# Minibinder designs against a DUF1937 family protein from Paracoccaceae

Target sequence: PERVAKHAAGLVYVSAPYLEKVQIRGAWRFERSVGCSTEASRERLRLAACGVTTVCPAVDMAEMAHARAALHREDEAPDPLDAAYWRAWSNPLLSAARLIAVPAIPGWDSCALVWRDLRFALTYNLPVHVYGGLE

Starting binder: SSEEEKERKKKIIRIAIDMLKKAGGNLSKKKAEEIAKLLKSAGINLYFEFNEDAEKDVQGIIRLLEDVIKSI

Folding the sequences together gives this model.
């Protein structure tokens, strides 16, 4: 987190795993979604404590999925597991980012959305910081 | 030439991968900074830092760099 704060010159995009961790055999699981959001939020808090302003699509996706389930409006919102939708939804955030932070939450290196963010960043010379177990 | 630059970039990334493999889960902060500096010289803006017992995460970085080589 401290190294991210040293090199951040603006908005930091936190890339955290979601899709693969919140399902069992293709069925979305609410409690796993809460767990993923909590893990990502803890890392965002560590960055915020260092003065870093972040966006984190995994947290936003989880909260929208929770709202969808709570309102029983499954037909009015995208499937929480729709990777293509979330890639498109997150594009403006990725385009606005000055640095990609990847906390090494278990599954970070096997999550399709995280891998997409990494490929984008490295292709366009956007700085990427991967870190884990700090402090 | 463009092809010579691509080959130089790949060579540098392969060196970084070998350094990561030798360090394994015992990657020190100083060594991680050395590797990140090497990668930056190849136009790869990747920085990483892990605490002890980081074998899985270091393997993740290796996989990422192998993917970068394939895309060049």
């Amino acid at each position: 987190p401290e190294r991210v704060a040293k090199h951040a010159a603006g908005l930091v995009y936190v890339s955290a795993p979601y899709l693969e961790k919140v399902q069992i055999r293709g069925a979305w699981r609410f409690e796993r979604s809460v767990g993923c959001s909590t893990e990502a939020s803890r890392e965002r808090l560590r960055l915020a404590a260092c003065g870093v302003t972040t966006v984190c699509p995994a947290v936003d996706m989880a909260e929208m999925a929770h709202a969808r389930a709570a309102l029983h409006r499954e037909d009015e919102a995208p499937d929480p597991l729709d990777a293509a939708y979330w890639r498109a939804w997150s594009n403006p955030l990725l385009s606005a980012a000055r640095l990609i932070a990847v906390p090494a939450i278990p599954g970070w290196d096997s999550c399709a959305l995280v891998w997409r963010d990494l490929r984008f960043a490295l292709t366009y010379n956007l700085p990427v910081h991967v870190y884990g177990g700090l402090e | 030439s463009s092809e010579e630059e691509k080959e130089r970039k790949k060579k540098i990334i392969r060196i970084a991968i070998d350094m990561l493999k030798k360090a394994g889960g015992n990657l020190s902060k100083k060594k991680a900074e050395e590797i990140a500096k090497l990668l930056k010289s190849a136009g790869i803006n990747l920085y990483f830092e892990f605490n002890e017992d980081a074998e899985k995460d270091v393997q993740g970085i290796i996989r990422l760099l192998e993917d970068v080589i394939k895309s060049i």

Every structure here is computed, and every verdict on binding is a prediction drawn from a modeled interface, not a measurement.

## Strand 1 and the face of helix 3

Design 1 applies E49->K + R63->Q + L64->I to the starting binder, the initial template. With these edits in place, the binder is predicted to underperform the template by a wide margin. Binder E49 loses its salt bridge to target R3, and binder R63 its salt bridge to target D109, while isoleucine still reaches the patch that leucine covered. The pose shifts, and backbone bonds to target G132 disappear. Lysine may be repelled by target R3, but no single edit can be blamed.

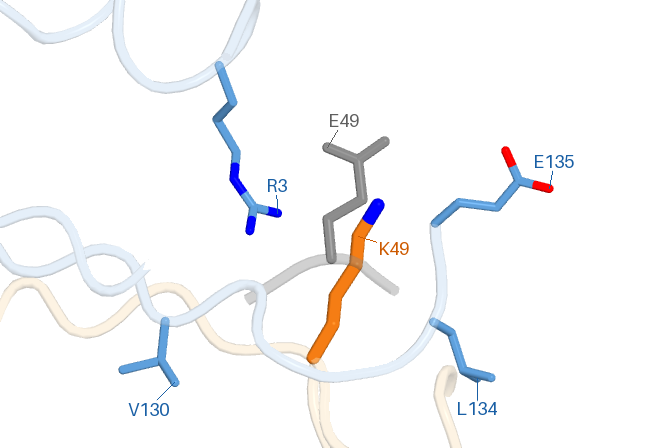
E49->K near target R3, V130, L134 and E135, with the old side chain gray, the new one orange and target residues blue. Only one of the repeated predictions is pictured each time, with dashes for its possible hydrogen bonds; only those that persist from model to model count as bonds in the text.

Design 2 is D57->Q, and with it in place, predicted binding falls. The template's aspartate, on helix 3, hydrogen-bonds to target W108. Glutamine instead rests against that ring and bonds to target D109, while binder F48 and I61 lose touch with target V130. The longer side chain seems to reseat its neighbors, and the new contacts apparently do not compensate.

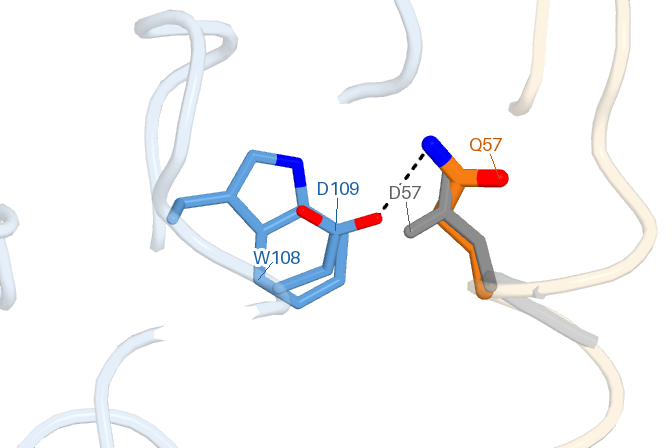
D57->Q beside target W108 and D109, with the old binder laid onto the new pose.

For design 3, the calculations indicate that L46->T strongly disfavors complex formation. In the template, this strand 1 leucine lies against target V128. The threonine variant cannot be placed reliably, so its contacts are unknown. A shorter, partly polar side chain may leave the hydrophobic surface beside the strand poorly covered.

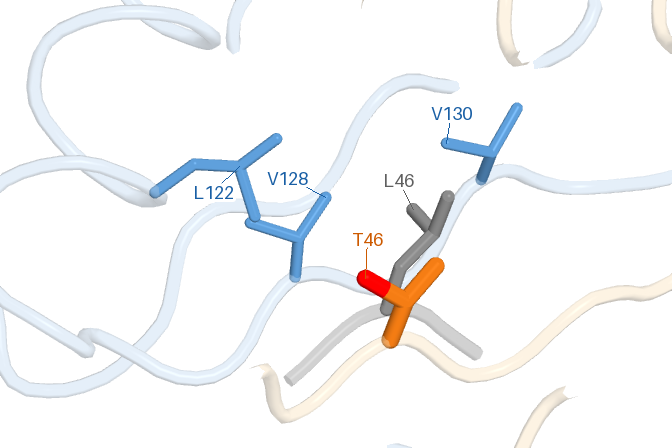
L46->T with target L122, V128 and V130.

Design 4, the binder with Q59->R + D67->E + V68->E, is predicted to match the template, and the edits are not kept. All sit on helix 3, where position 59 has no lasting target contact in either form. Binder position 67 stays against target W115 but gives up its salt bridge to target R119, which binder E68 takes over. Binder S71 also bonds to that arginine. Moving the charge pair along the helix may be an even trade.

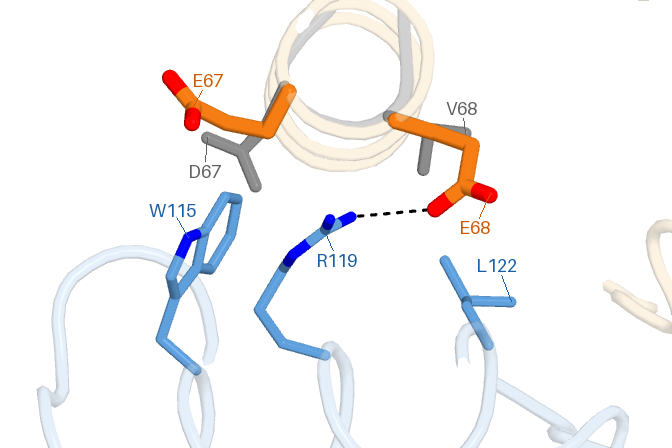
D67->E + V68->E near target W115, R119 and L122.

Design 5 is E49->Q, and honestly, the prediction looks like a wash, so E49 stays. Glutamine keeps the backbone hydrogen bonds to target V130 and G132 but loses the salt bridge to target R3 and the packing against target L134. The negative charge therefore seems dispensable in this template.

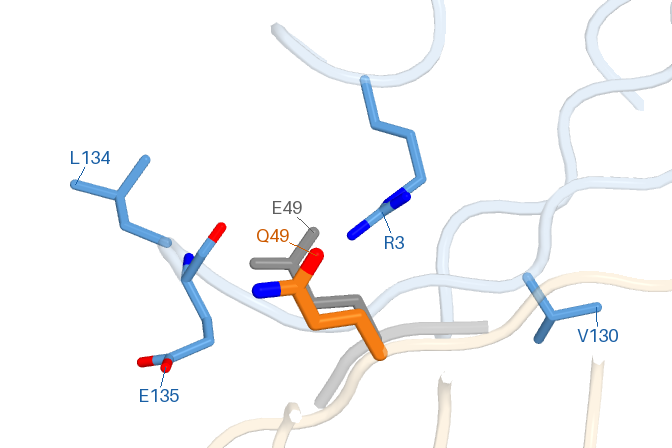
E49->Q with target R3, V130, L134 and E135.

With D57->W in place, design 6 is predicted to fall far short of the template. The hydrogen bond to target W108 gives way to packing against target W108 and G132. Meanwhile, binder F50 leaves target V130 and Y131, and binder E49 loses its backbone bond to target G132. The bulky indole probably crowds the end of strand 1 away from its partner.

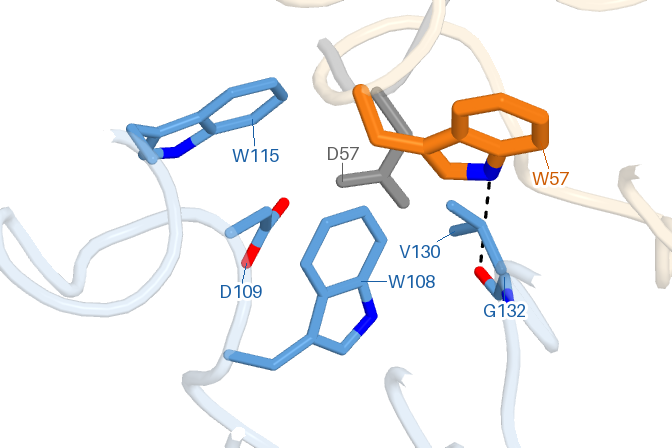
D57->W among target W108, D109, W115, V130 and G132, with the old binder laid onto the new pose.

Design 7 carries Y47->L, and computed binding drops. The binder's backbone still pairs with target V128 and V130, but the side chain now touches target H7 and H129, where tyrosine touched R3 and H129. A broad, flat ring may suit the arginine and histidine surface better than a branched aliphatic group does.

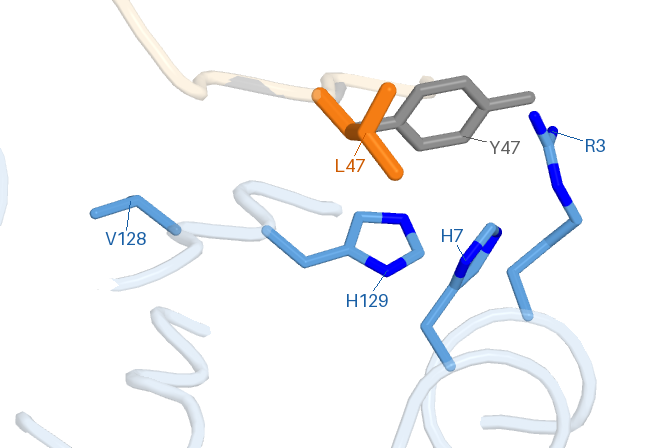
Y47->L beside target R3, H7, V128 and H129.

## Helix 3 and the target's tryptophans

For design 8, the calculations indicate that K11->R + G60->A + V68->E favors complex formation, and it becomes the template. Binder position 11, on helix 1, makes no steady contact before or after. Binder G60 only grazes the target, whereas alanine settles against target W108 and D109, and binder E68 meets target L122 more fully than valine does. Binder K56 gains contacts with target L134 and E135, although binder E49 loses backbone bonds. Alanine plausibly fills a small gap and steadies the helix, but its contribution is not isolated.

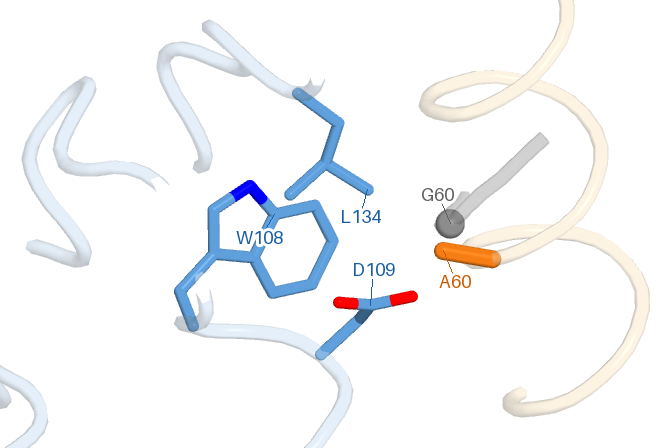
G60->A near target W108, D109 and L134.

Design 9, the binder with L64->M, is predicted to underperform the new template badly. Methionine touches the same target residues as leucine: W115, L118 and L122. Contacts elsewhere are both gained and lost, and they do not explain so large a drop. One possibility is that this hydrophobic patch prefers leucine's compact shape to a longer, more flexible chain.

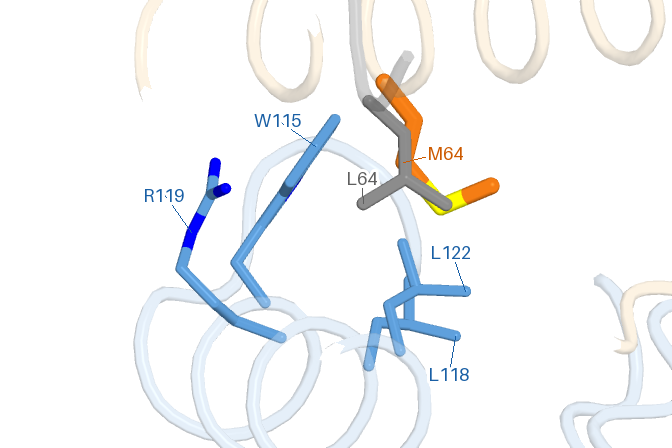
L64->M among target W115, L118, R119 and L122.

Design 10 is R63->F, which in the model looks like a step backward. The binder's arginine both leans on target W115 and forms a salt bridge with target D109. Phenylalanine preserves only the packing, and binder A60 also loses touch with that aspartate. A site with an acid beside an aromatic ring seems better served by a long side chain with a positive tip.

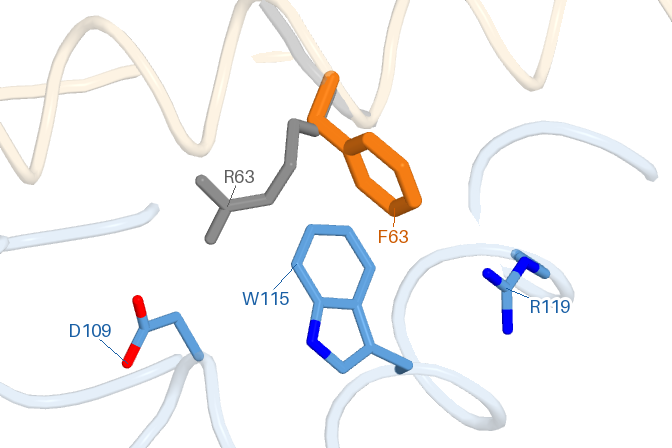
R63->F with target D109, W115 and R119.

## Strand 1 and the loop beyond it

With Y47->H in place, design 11 is expected to bind less well than the template. Histidine keeps the backbone bonds to target V128 and V130 and the packing against target H129, so the local contacts offer no explanation. Nearby, binder N45 loses its hydrogen bonds to target N125. Taken with the leucine result, this suggests that tyrosine's larger ring matters.

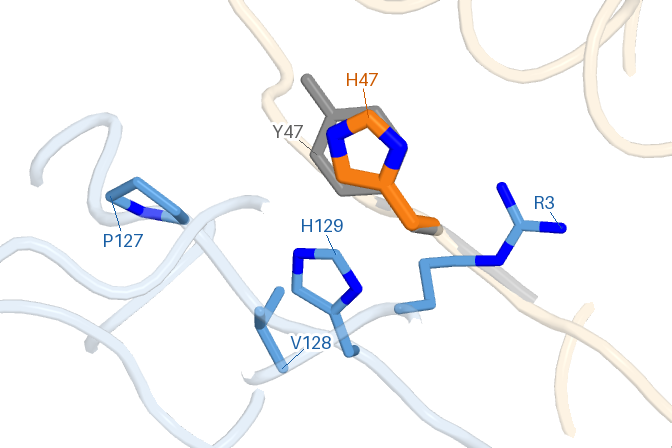
Y47->H beside target R3, P127, V128 and H129.

Design 12 introduces D53->G, and predicted binding rises, making this the template. The aspartate, in the loop after strand 1, has no stable target contact, and glycine merely brushes target L134. Elsewhere, binder F48 regains its packing and binder E49 its backbone bond with target V130, while the salt bridge to target R3 passes from binder E49 to E33. The benefit is probably indirect: glycine allows backbone angles that may help the strand seat itself.

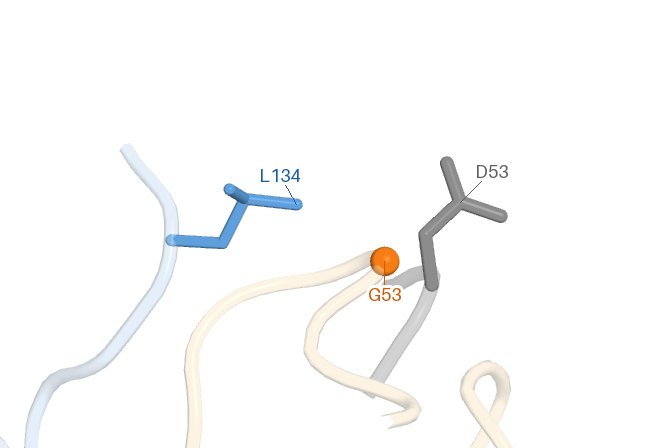
D53->G near target L134.

For design 13, the calculations indicate that E49->A disfavors complex formation. Alanine retains the backbone bonds to target V130 and G132, but binder N51 loses its own bond to target G132 and its contact with target E135. Since glutamine is tolerated here, albeit in an earlier template, a longer polar side chain may help support the end of the strand.

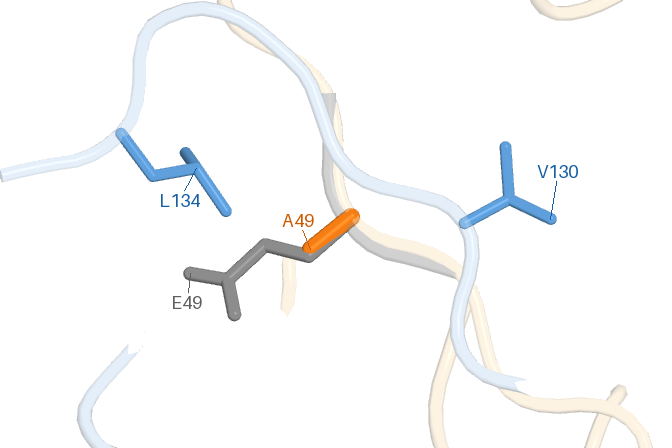
E49->A with target V130 and L134.

## Helix 3 against the target helix

Design 14, the binder with F48->M + R63->E + L64->Q, trails the template by a large predicted margin. Binder M48 hardly reaches target V130, which phenylalanine covers. Binder E63 loses the salt bridge to target D109, whose charge it now shares. Binder Q64 bonds to target R119 but loses target L118 and brings an amide into a hydrophobic patch. Each edit could be costly, and their shares cannot be separated.

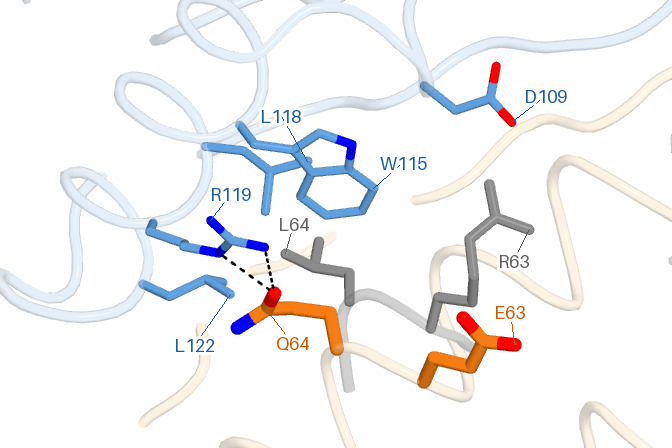
R63->E + L64->Q near target D109, W115, L118, R119 and L122.

Design 15 is L64->R, and frankly, the prediction looks like a long step backward. The template's leucine nestles among target W115, L118 and L122, whereas the arginine variant yields no trustworthy pose. Burying a long, charged group there, close to the positive target R119, is likely to be unfavorable.

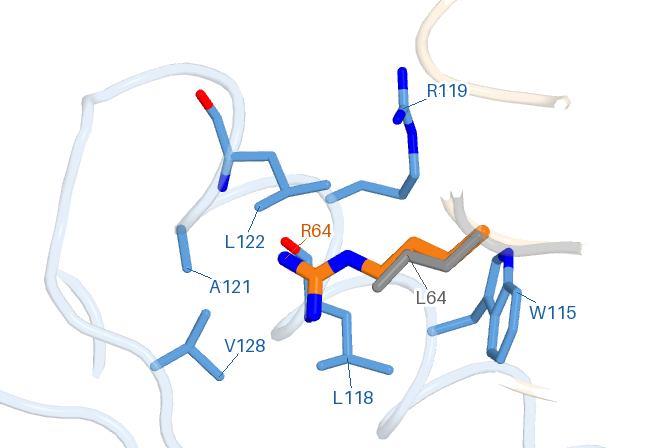
L64->R laid onto the earlier design's pose, with target W115, L118, R119, A121, L122 and V128.

With G53->V + R63->Q + D67->S in place, design 16 is predicted to bind far more weakly than the template. Binder V53 makes no steady contact and presumably restricts the loop. Binder Q63 touches target W115 but lacks the salt bridge to target D109, and binder position 67 switches its hydrogen bond from target W115 to R119. Losing glycine and arginine fits the earlier single edits, though the cost cannot be assigned to either.

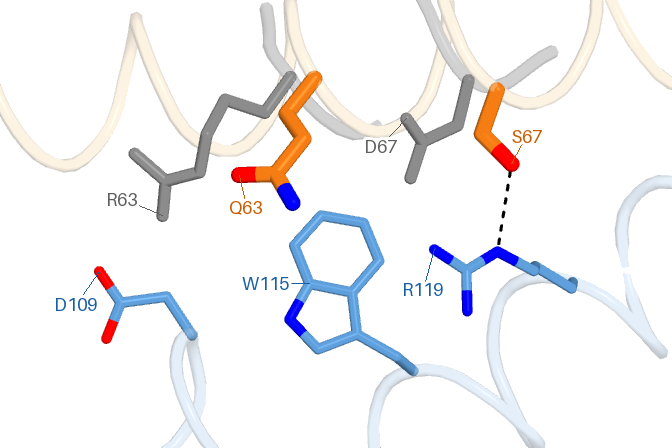
R63->Q + D67->S beside target D109, W115 and R119.

## Around the target's C-terminal tail and W108

Design 17 carries N51->P, and modeled binding stays level, so the template is unchanged. The binder's loop asparagine hydrogen-bonds to the backbone of target G132 and G133 and touches target L134 and E135. Proline replaces all this with packing against those glycines. Its rigidity may offset the lost bonds, or those bonds may contribute little.

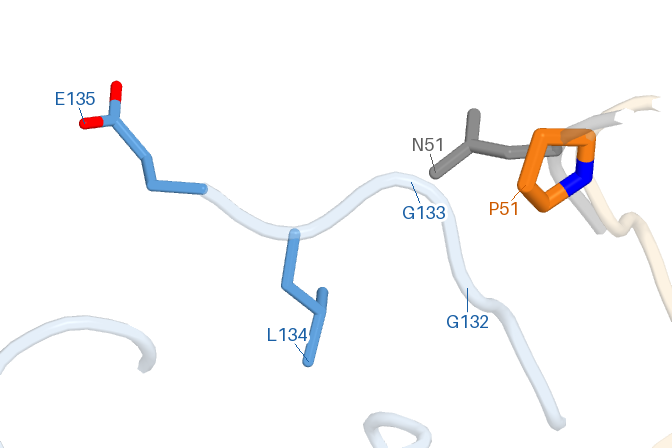
N51->P with target G132, G133, L134 and E135.

For design 18, the calculations indicate that D57->A makes complex formation less favorable. Alanine's side chain cannot hydrogen-bond to target W108 and scarcely reaches it. Binder N51 and A60 also lose contacts, although binder K56 gains a salt bridge to target D109. With glutamine and tryptophan also faring worse, the site appears to prefer a short hydrogen-bond acceptor.

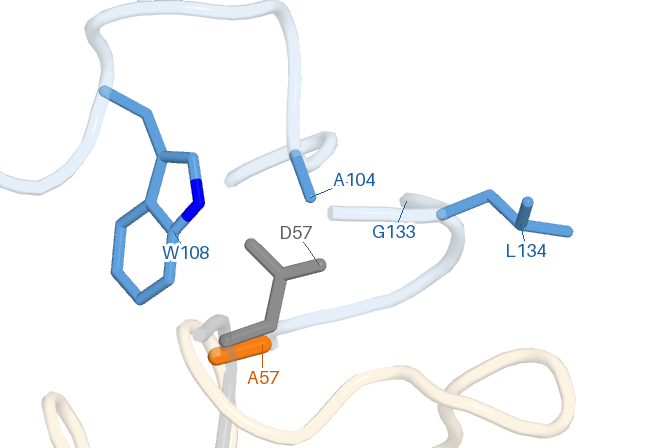
D57->A near target A104, W108, G133 and L134.

## The whole interface

The best design overall is design 12, which carries K11->R + D53->G + G60->A + V68->E. It is predicted to outbind the starting binder, and its interface is modeled with confidence.

Final binder: SSEEEKERKKRIIRIAIDMLKKAGGNLSKKKAEEIAKLLKSAGINLYFEFNEGAEKDVQAIIRLLEDEIKSI

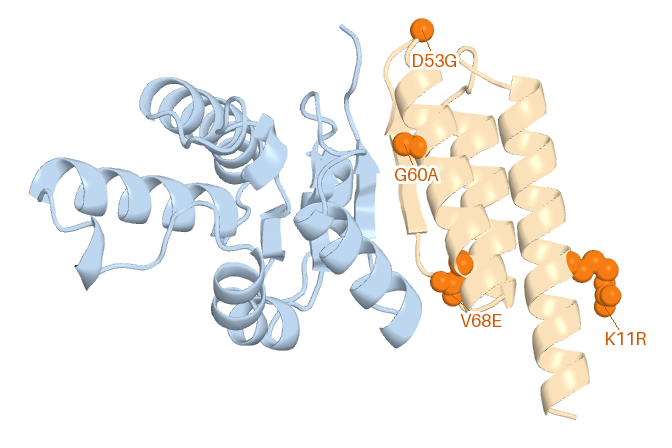
The final complex, with the target pale blue, the binder pale orange and side chains that differ from the start as orange spheres.

The predictions favor a binder that pairs a strand with the backbone of target V128, V130 and G132 and lays a helix across target W108, W115 and L122. On the binder's strand, they favor hydrophobic leucine at 46 and tyrosine at 47, with F48 and F50 covering target V130. Binder position 49 accepts glutamate or glutamine but does less well as alanine. In the following loop, 51 tolerates proline and 53 prefers glycine to aspartate.

On the binder's helix 3, the predictions favor aspartate at 57 for target W108, arginine at 63 for target D109, and especially leucine at 64 for target W115, L118 and L122. Every design that replaces this leucine fares far worse, even with methionine alone. Binder A60 and E68 belong to a favorable combination, though neither is tested separately, and an acid at binder position 67 or 68 can pair with target R119.

The predictions argue against a small polar residue at binder position 46, a smaller side chain at 47, added bulk or a lost hydrogen bond at 57, removal of the positive charge at 63, and a change of shape or polarity at 64.